# Designing a minibinder against HU-beta

The target is the DNA-binding protein HU-beta from Actinomycetes.

Target sequence: MNRTELNNAIAAETGVDRDTVSAVLDALDAQLVAAAAAGGEVRWPGLLTLDVTERPSRTGRNPRTGEQMEIPAGKSVRLRPGTRLKSAAR

Starting binder sequence: GEEDEDTIELDIDAGKFIYEQYAKGGSPEDIEEAKQVAAEYAEEQIAAAANSSPLLREIAMDIFMNYVLQ

Folding the sequences together gives this model.
Amino acid sequence: MNRTELNNAIAAETGVDRDTVSAVLDALDAQLVAAAAAGGEVRWPGLLTLDVTERPSRTGRNPRTGEQMEIPAGKSVRLRPGTRLKSAAR
Amino acid sequence: GEEDEDTIELDIDAGKFIYEQYAKGGSPEDIEEAKQVAAEYAEEQIAAAANSSPLLREIAMDIFMNYVLQ
């Protein structure tokens, strides 16, 4: 299910117009990104947990050339499924 | 499933660095390639979470690309 399909499904279930649903979901996305950028945590009970860890610099590969490149230290985002999402994946 | 198999980890700053290496020429072609390379990098990390749900994978990709693209 992509974002357009998700927007349509939510609008149908709630009776909220599709443009409003899209705007709310865009805002949710922006909040998740902001939390990641700030090193924060998001807890959505039953659905997901987002948290941030720091990774050290390391040697990696340029994905197009295969040449070795130095990847700088930075943030990694971890997304874990909540109980309700895990149950649905059966 | 153990937690690691259903958990997605995305190295978002590494992704942004990789994007910037390809995008620095500034042409539309460079930007498009940078987006594709960044997306491929994210997909490799998502694939490591073999038991992750399709919905979680879509959310992860969306967060990654929005962070990388600003």

All structures and binding outcomes here are computed predictions, and none comes from an experiment.

1. Together, D6S, E58M and N66R are predicted to improve binding greatly, and this variant becomes the current lead. In the binder's fourth helix, N66 rests against target V33. Arginine keeps that contact, extends along A30 and forms salt bridges with the acidic D26 and D29. Nearby, binder E58 only grazes target M1, whereas methionine packs against N2 and R3. Binder S6 stays on target P81 but gives up a salt bridge to K86. The gains probably outweigh that loss, though no mutation can be credited alone.

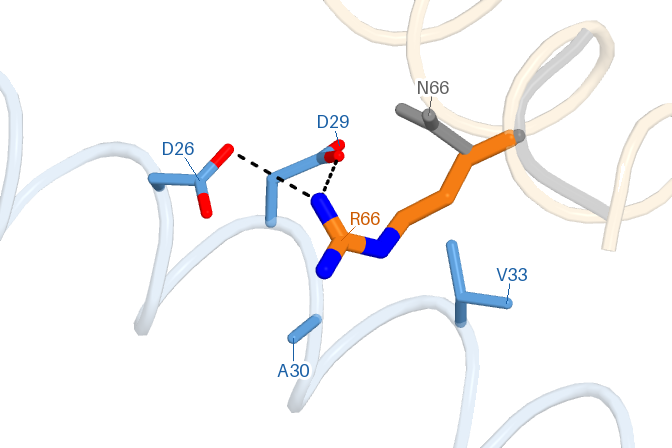
N66R beside target D26, D29, A30 and V33, with the old side chain in gray, the new one in orange and target residues in blue. The close-ups each come from a single predicted structure, whose polar contacts are dashed; only those that persist from model to model count as bonds in the text.

2. The variant with E9D, A14L and L55K ranks far worse than the current lead. It cannot be placed reliably on the target, so its contacts are unknown. The original residues make only glancing contact, which explains little. One possibility is that a charged lysine at binder position 55 sits poorly beside the target's nonpolar L47 and L85.

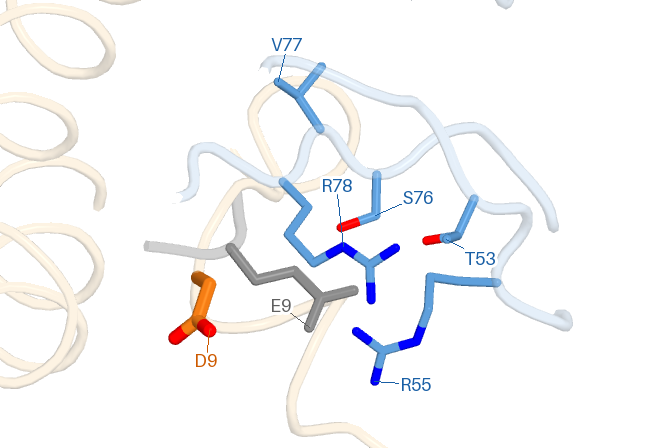
E9D laid onto the earlier design's pose, near target R55, S76, V77 and R78.

3. I12E with D30Y is expected to make a much weaker binder, and no dependable pose emerges. Binder I12 forms a backbone hydrogen bond with target K75 and packs against K75 and V77, while binder D30 has no lasting contact. Putting a charge against the nonpolar V77 seems the likelier problem.

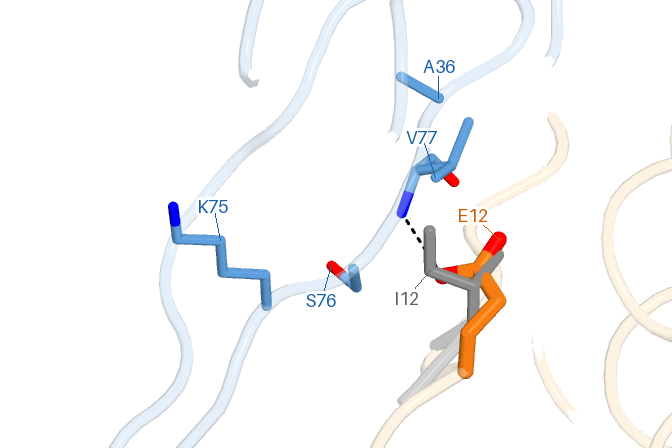
I12E with target A36, K75, S76 and V77.

4. Combining I8L, I12E and R66I is predicted to impair binding severely. Again the binder's placement is uncertain. Glutamate at position 12 is a repeat suspect, but isoleucine at 66 also cannot form the salt bridges to target D26 and D29, and I8L alters the strand that pairs with target L79.

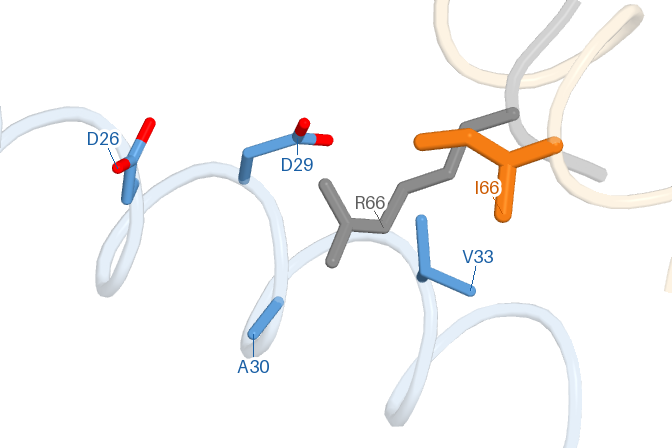
R66I with target D26, D29, A30 and V33.

5. With L10K and L55Y, the design ranks far worse and has no trustworthy pose. Binder L10 lies in the strand, where its backbone hydrogen-bonds to target S76 and V77. Lysine has the same backbone groups, so any harm presumably comes from its charged side chain, or from the bulkier tyrosine at 55.

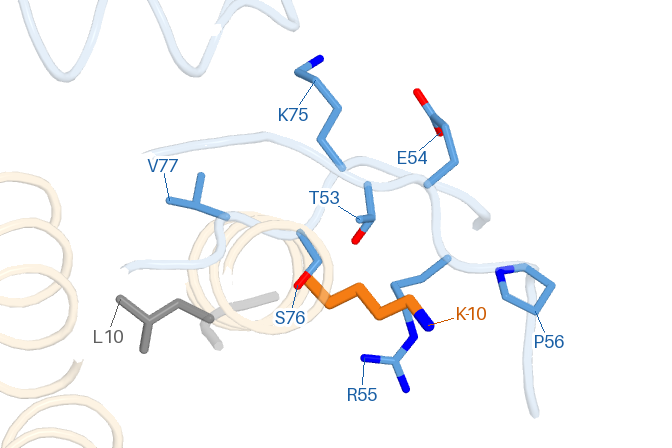
L10K laid onto the earlier design's pose, near target R55, K75, S76 and V77.

6. L10V, E33F and R66L leave predicted binding about the same, so the current lead stays. Binder V10 preserves the backbone bonds to target S76 and V77. F33 trades a salt bridge with target R64 for packing, and L66 lies against target D29 and V33 without arginine's charge pairing. Elsewhere, binder E9 gains a salt bridge to target R55, and binder I59 settles against L79. These gains may offset the losses.

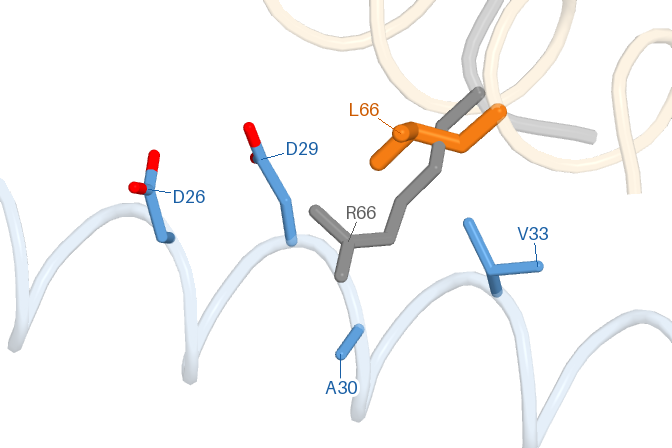
R66L with target D26, D29, A30 and V33.

7. A weaker binder is expected from I8M, L55A and L56V. Binder M8 retains the backbone bond to target L79, and the clearer changes are in the fourth helix. There L56 covers a hydrophobic patch of target L48, L79, P81 and L85, which the shorter valine hardly reaches. Alanine at 55 also loses the light contact that leucine makes. Poorer coverage of this patch is a plausible cause.

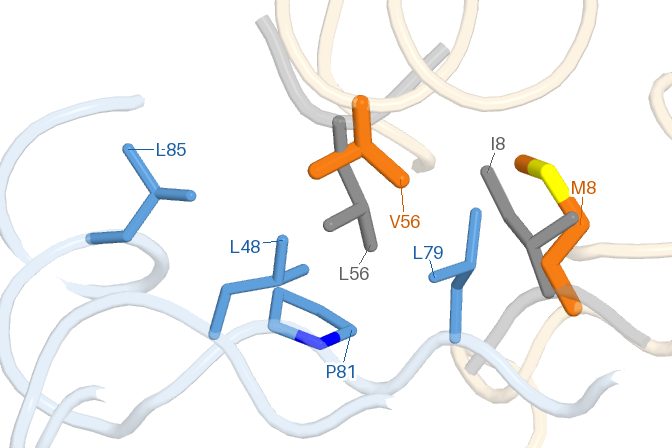
L56V and I8M with target L48, L79, P81 and L85.

8. The variant carrying D13V, D62A and Q70A ranks far worse. Binder D13 holds target K75 through hydrogen bonds and a salt bridge, but valine keeps only the packing on G74 and K75. Its neighbors loosen too, with binder D11 losing its bond to target S76 and I12 letting go of K75. D62A removes a salt bridge to target R3, while Q70 has little contact to lose. The disrupted bonding around target K75 probably contributes to the drop.

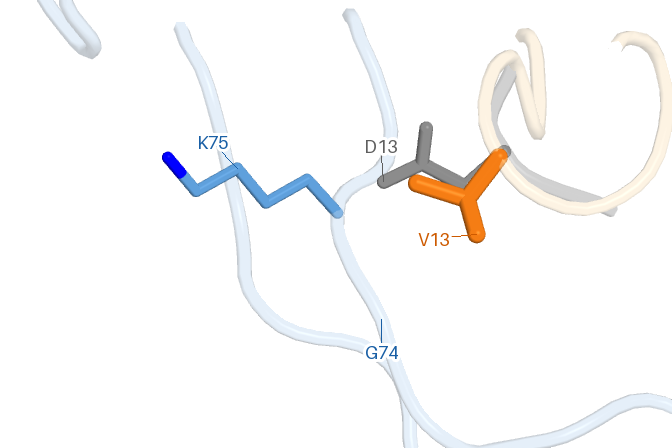
D13V with target G74 and K75.

9. I8E, L10V and I59F are predicted to impair binding sharply, leaving no reliable picture of the complex. Since L10V is tolerated in variant 6, suspicion falls on its companions. Glutamate brings a charge to the strand beside target L79, and phenylalanine may crowd the space near target L32, L48 and L79.

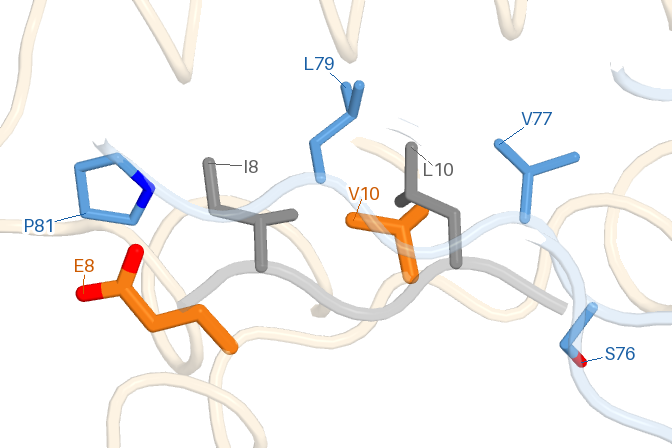
I8E and L10V with target S76, V77, L79 and P81.

10. Pairing F17H with I63V gives a variant that ranks worse. Histidine keeps the ring's packing on target M69 and P72 and adds a hydrogen bond to the backbone of E70. Valine stays on target L32 and V33 but falls short of L79. Binder Y67 gains some packing, yet D11 loses its links to target R55 and S76, and I12 its packing on K75. The new hydrogen bond apparently does not make up for these losses.

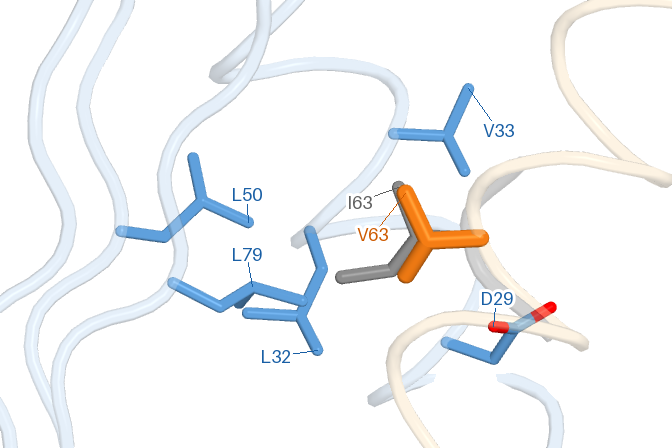
I63V with target D29, L32, V33, L50 and L79.

11. E9V, I12V, K35R and I63V are predicted to improve binding, and all four pass into the current lead. Binder V12 keeps the backbone bond to target K75 and the packing on K75 and V77, so a smaller nonpolar residue seems sufficient. V9 touches the target only lightly, R35 makes no steady contact, and V63 again loses target L79. Binder D13 also drops its salt bridge to K75. These contacts do not explain the gain, though the return of I63V suggests that F17H may be the liability in variant 10.

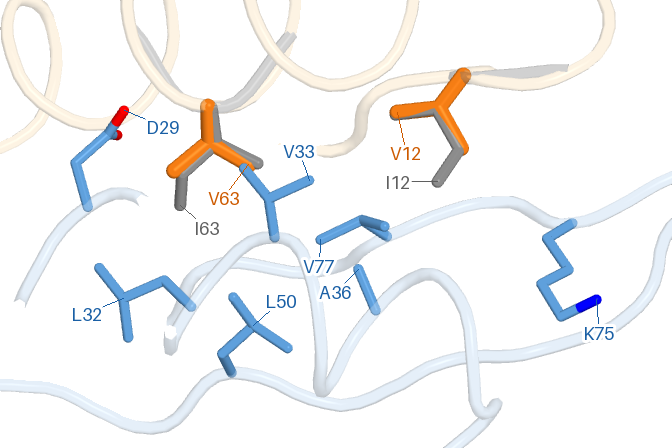
I63V and I12V with target L32, V33, K75 and V77.

12. With E33D, D62M and R66Q, the design is expected to be a weaker binder than the new lead. Each mutation removes a salt bridge. The shorter D33 scarcely reaches target R64, M62 packs on target R3 and D29 but carries no charge, and Q66 lies on target D29 and V33 without pairing with the acid. Packing appears not to replace the combined electrostatic loss.

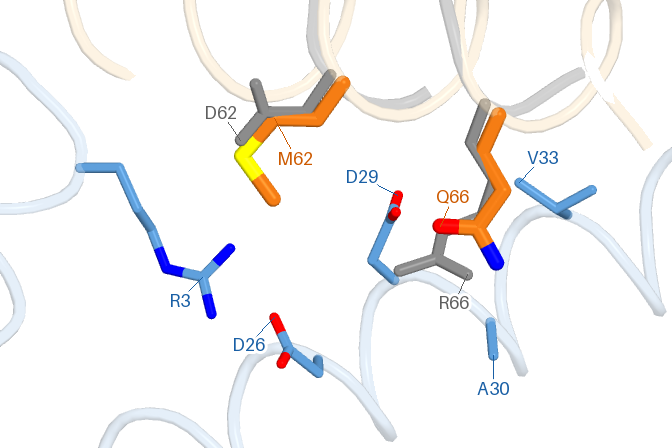
R66Q and D62M with target R3, D26, D29, A30 and V33.

13. The combination of D13Y, E40N, A60F and R66Y ranks far worse, and its position on the target is unresolved. It removes the charges that pair with target R64 and D29, and introduces large rings near target K75 and L79. Either lost attraction or crowding could be responsible.

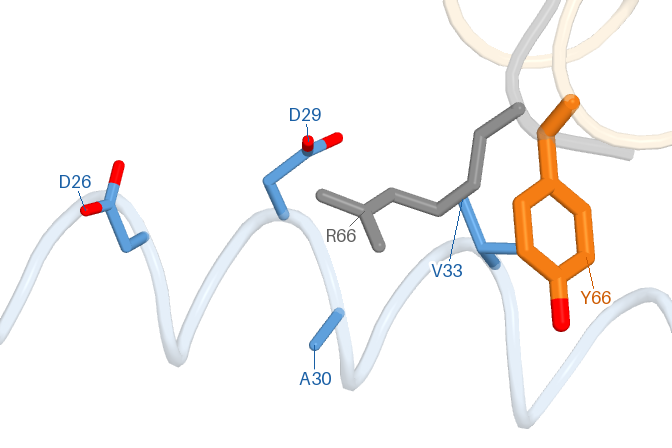
R66Y with target D26, D29, A30 and V33.

14. A14L, E40R and R66Q make little difference to predicted binding and are not kept. Binder L14, like alanine, only brushes target R58 and I71. R40 loses the salt bridge to target R64, and Q66 retains only its contact with V33. Other polar links to target R58, N62 and R64 disappear, but binder I18 and Q21 now pack on P63, and Q21 hydrogen-bonds to N62. This rearrangement around the target's loop may compensate.

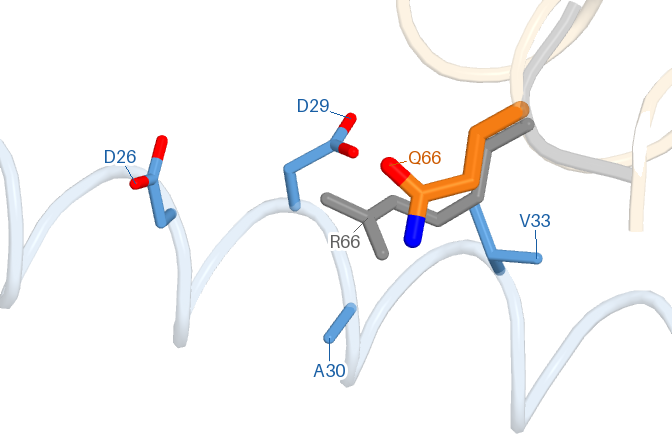
R66Q with target D26, D29, A30 and V33.

15. E40I with A50P is expected to give a stronger binder, and this becomes the current lead. In the binder's third helix, position 40 exchanges a salt bridge with target R64 for packing on P63, whose nonpolar ring suits isoleucine. Binder I18 also closes onto P63, and Q36 gains a hydrogen bond to R64. P50 has no steady target contact, but proline could help by stiffening its loop, so the credit cannot be divided.

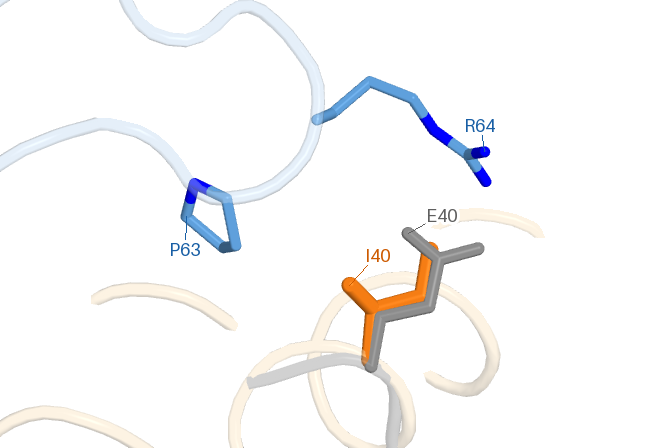
E40I with target P63 and R64.

16. Introducing L10Q, I18M, E33Q and I59L is predicted to impair binding. Binder Q10 keeps its backbone bond to target V77 but loses the one to S76. M18 comes away from target P63 and M69, Q33 gives up the salt bridge to R64, and binder Q36, V37 and I40 lose contacts with the same loop. New packing between binder L59 and target L32 seems too little to balance this.

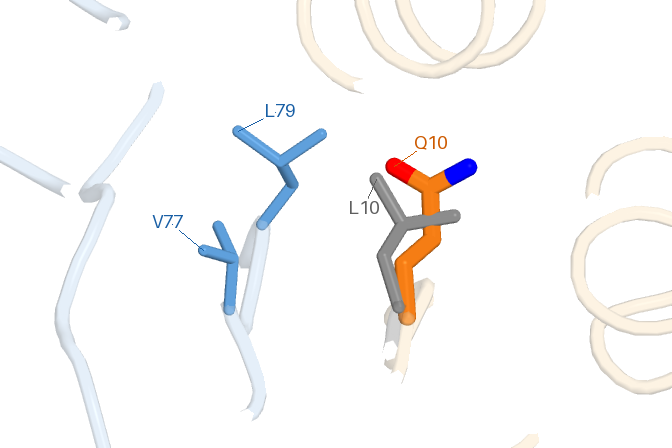
L10Q with target V77 and L79.

17. The variant with L56V and Y67F ranks worse. Valine packs on target L48 in place of L79, P81 and L85, and binder L55 slips off L85 as well. Phenylalanine at 67 keeps target V33 and A37 but loses A36. The echo of variant 7 suggests that position 56 needs leucine's reach, although Y67F may share the blame.

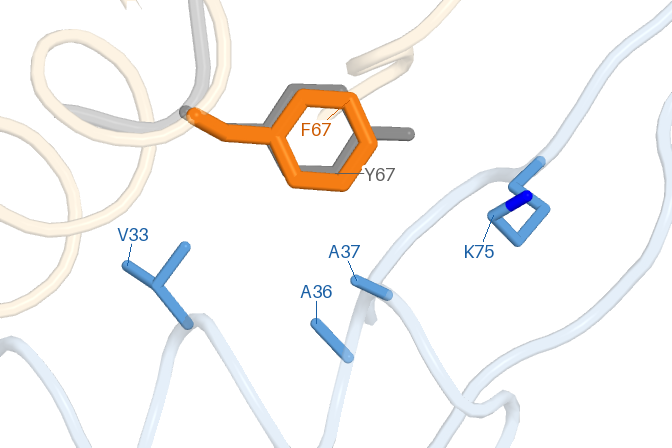
Y67F with target V33, A36, A37 and K75.

18. A much weaker binder is expected from E3T, Q36D, L56F and Y67M. Binder F56 touches more of the target than leucine does, adding L48 and R80, but binder S53 and L55 lose their hold on L85, and L10 its bond to S76. The larger ring may be displacing its neighbors. Meanwhile, binder D36 loses the hydrogen bond to target R64, M67 trades target A37 for V77, and T3 gives up only a faint contact with K86.

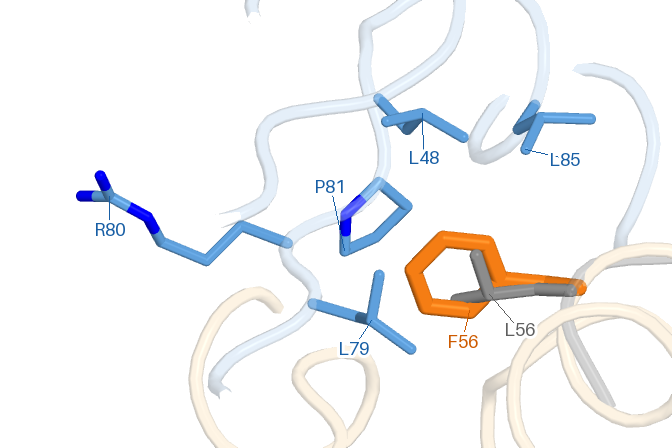
L56F with target L48, L79, R80, P81 and L85.

19. I8L, L10F and D62N together rank worse. The binder's strand keeps its backbone pairing with target V77 and L79, and F10 adds packing on both, though the bond to S76 goes. Asparagine at 62 removes a likely repulsion from target D29, but also the salt bridge to R3. As in variants 8 and 12, losing that bridge may be costly.

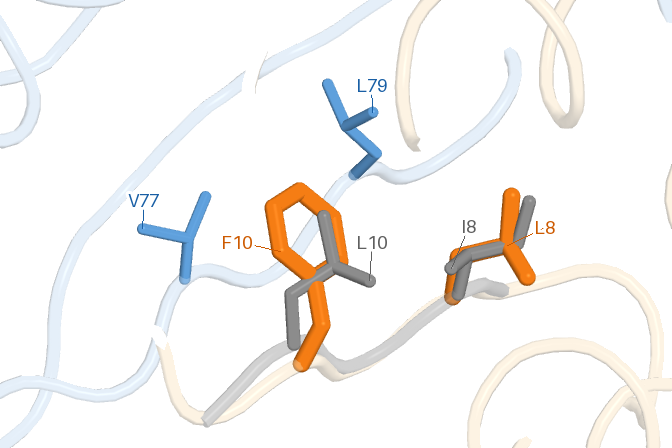
L10F and I8L with target V77 and L79.

The best design overall is variant 15, which carries D6S, E9V, I12V, K35R, E40I, A50P, E58M, I63V and N66R. It ranks far better than the starting binder, and its interface is predicted with confidence.

Final binder sequence: GEEDESTIVLDVDAGKFIYEQYAKGGSPEDIEEARQVAAIYAEEQIAAAPNSSPLLRMIAMDVFMRYVLQ

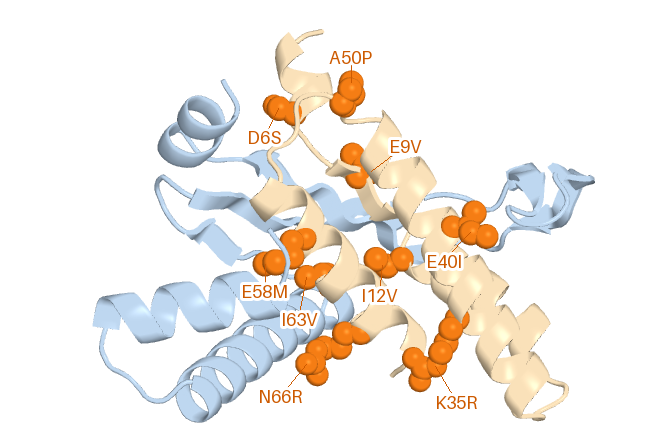
The final complex, with the target in pale blue, the binder in pale orange and side chains that differ from the start as orange spheres.

Against this target, the predictions favor a binder whose backbone at positions 8, 10, 12 and 13 pairs with target L79, V77 and K75. The preferred side chains are isoleucine at 8, leucine or valine at 10, isoleucine or valine at 12, and aspartate at 13, while binder D11 meets target R55 and R58. Around target P63 and M69, they favor nonpolar packing from binder F17, I18, V37 and I40, with E33 and Q36 as polar partners for target R64.

In the binder's fourth helix, the favored pattern puts L56 on target L79, P81 and L85, M58 on N2, R3 and L6, and V63 and Y67 around V33. Binder D62 and R66 complement the charges of target R3 and D29. Every variant that replaces D62 ranks lower, whereas leucine or glutamine at 66 can break even alongside other mutations.

The predictions argue against charges at binder positions 8, 10 and 12, replacing D13 or D62, making L56 smaller or bulkier, and shedding contacts around target P63 and R64 without replacing them. Because every variant combines mutations, these preferences are inferences rather than isolated effects.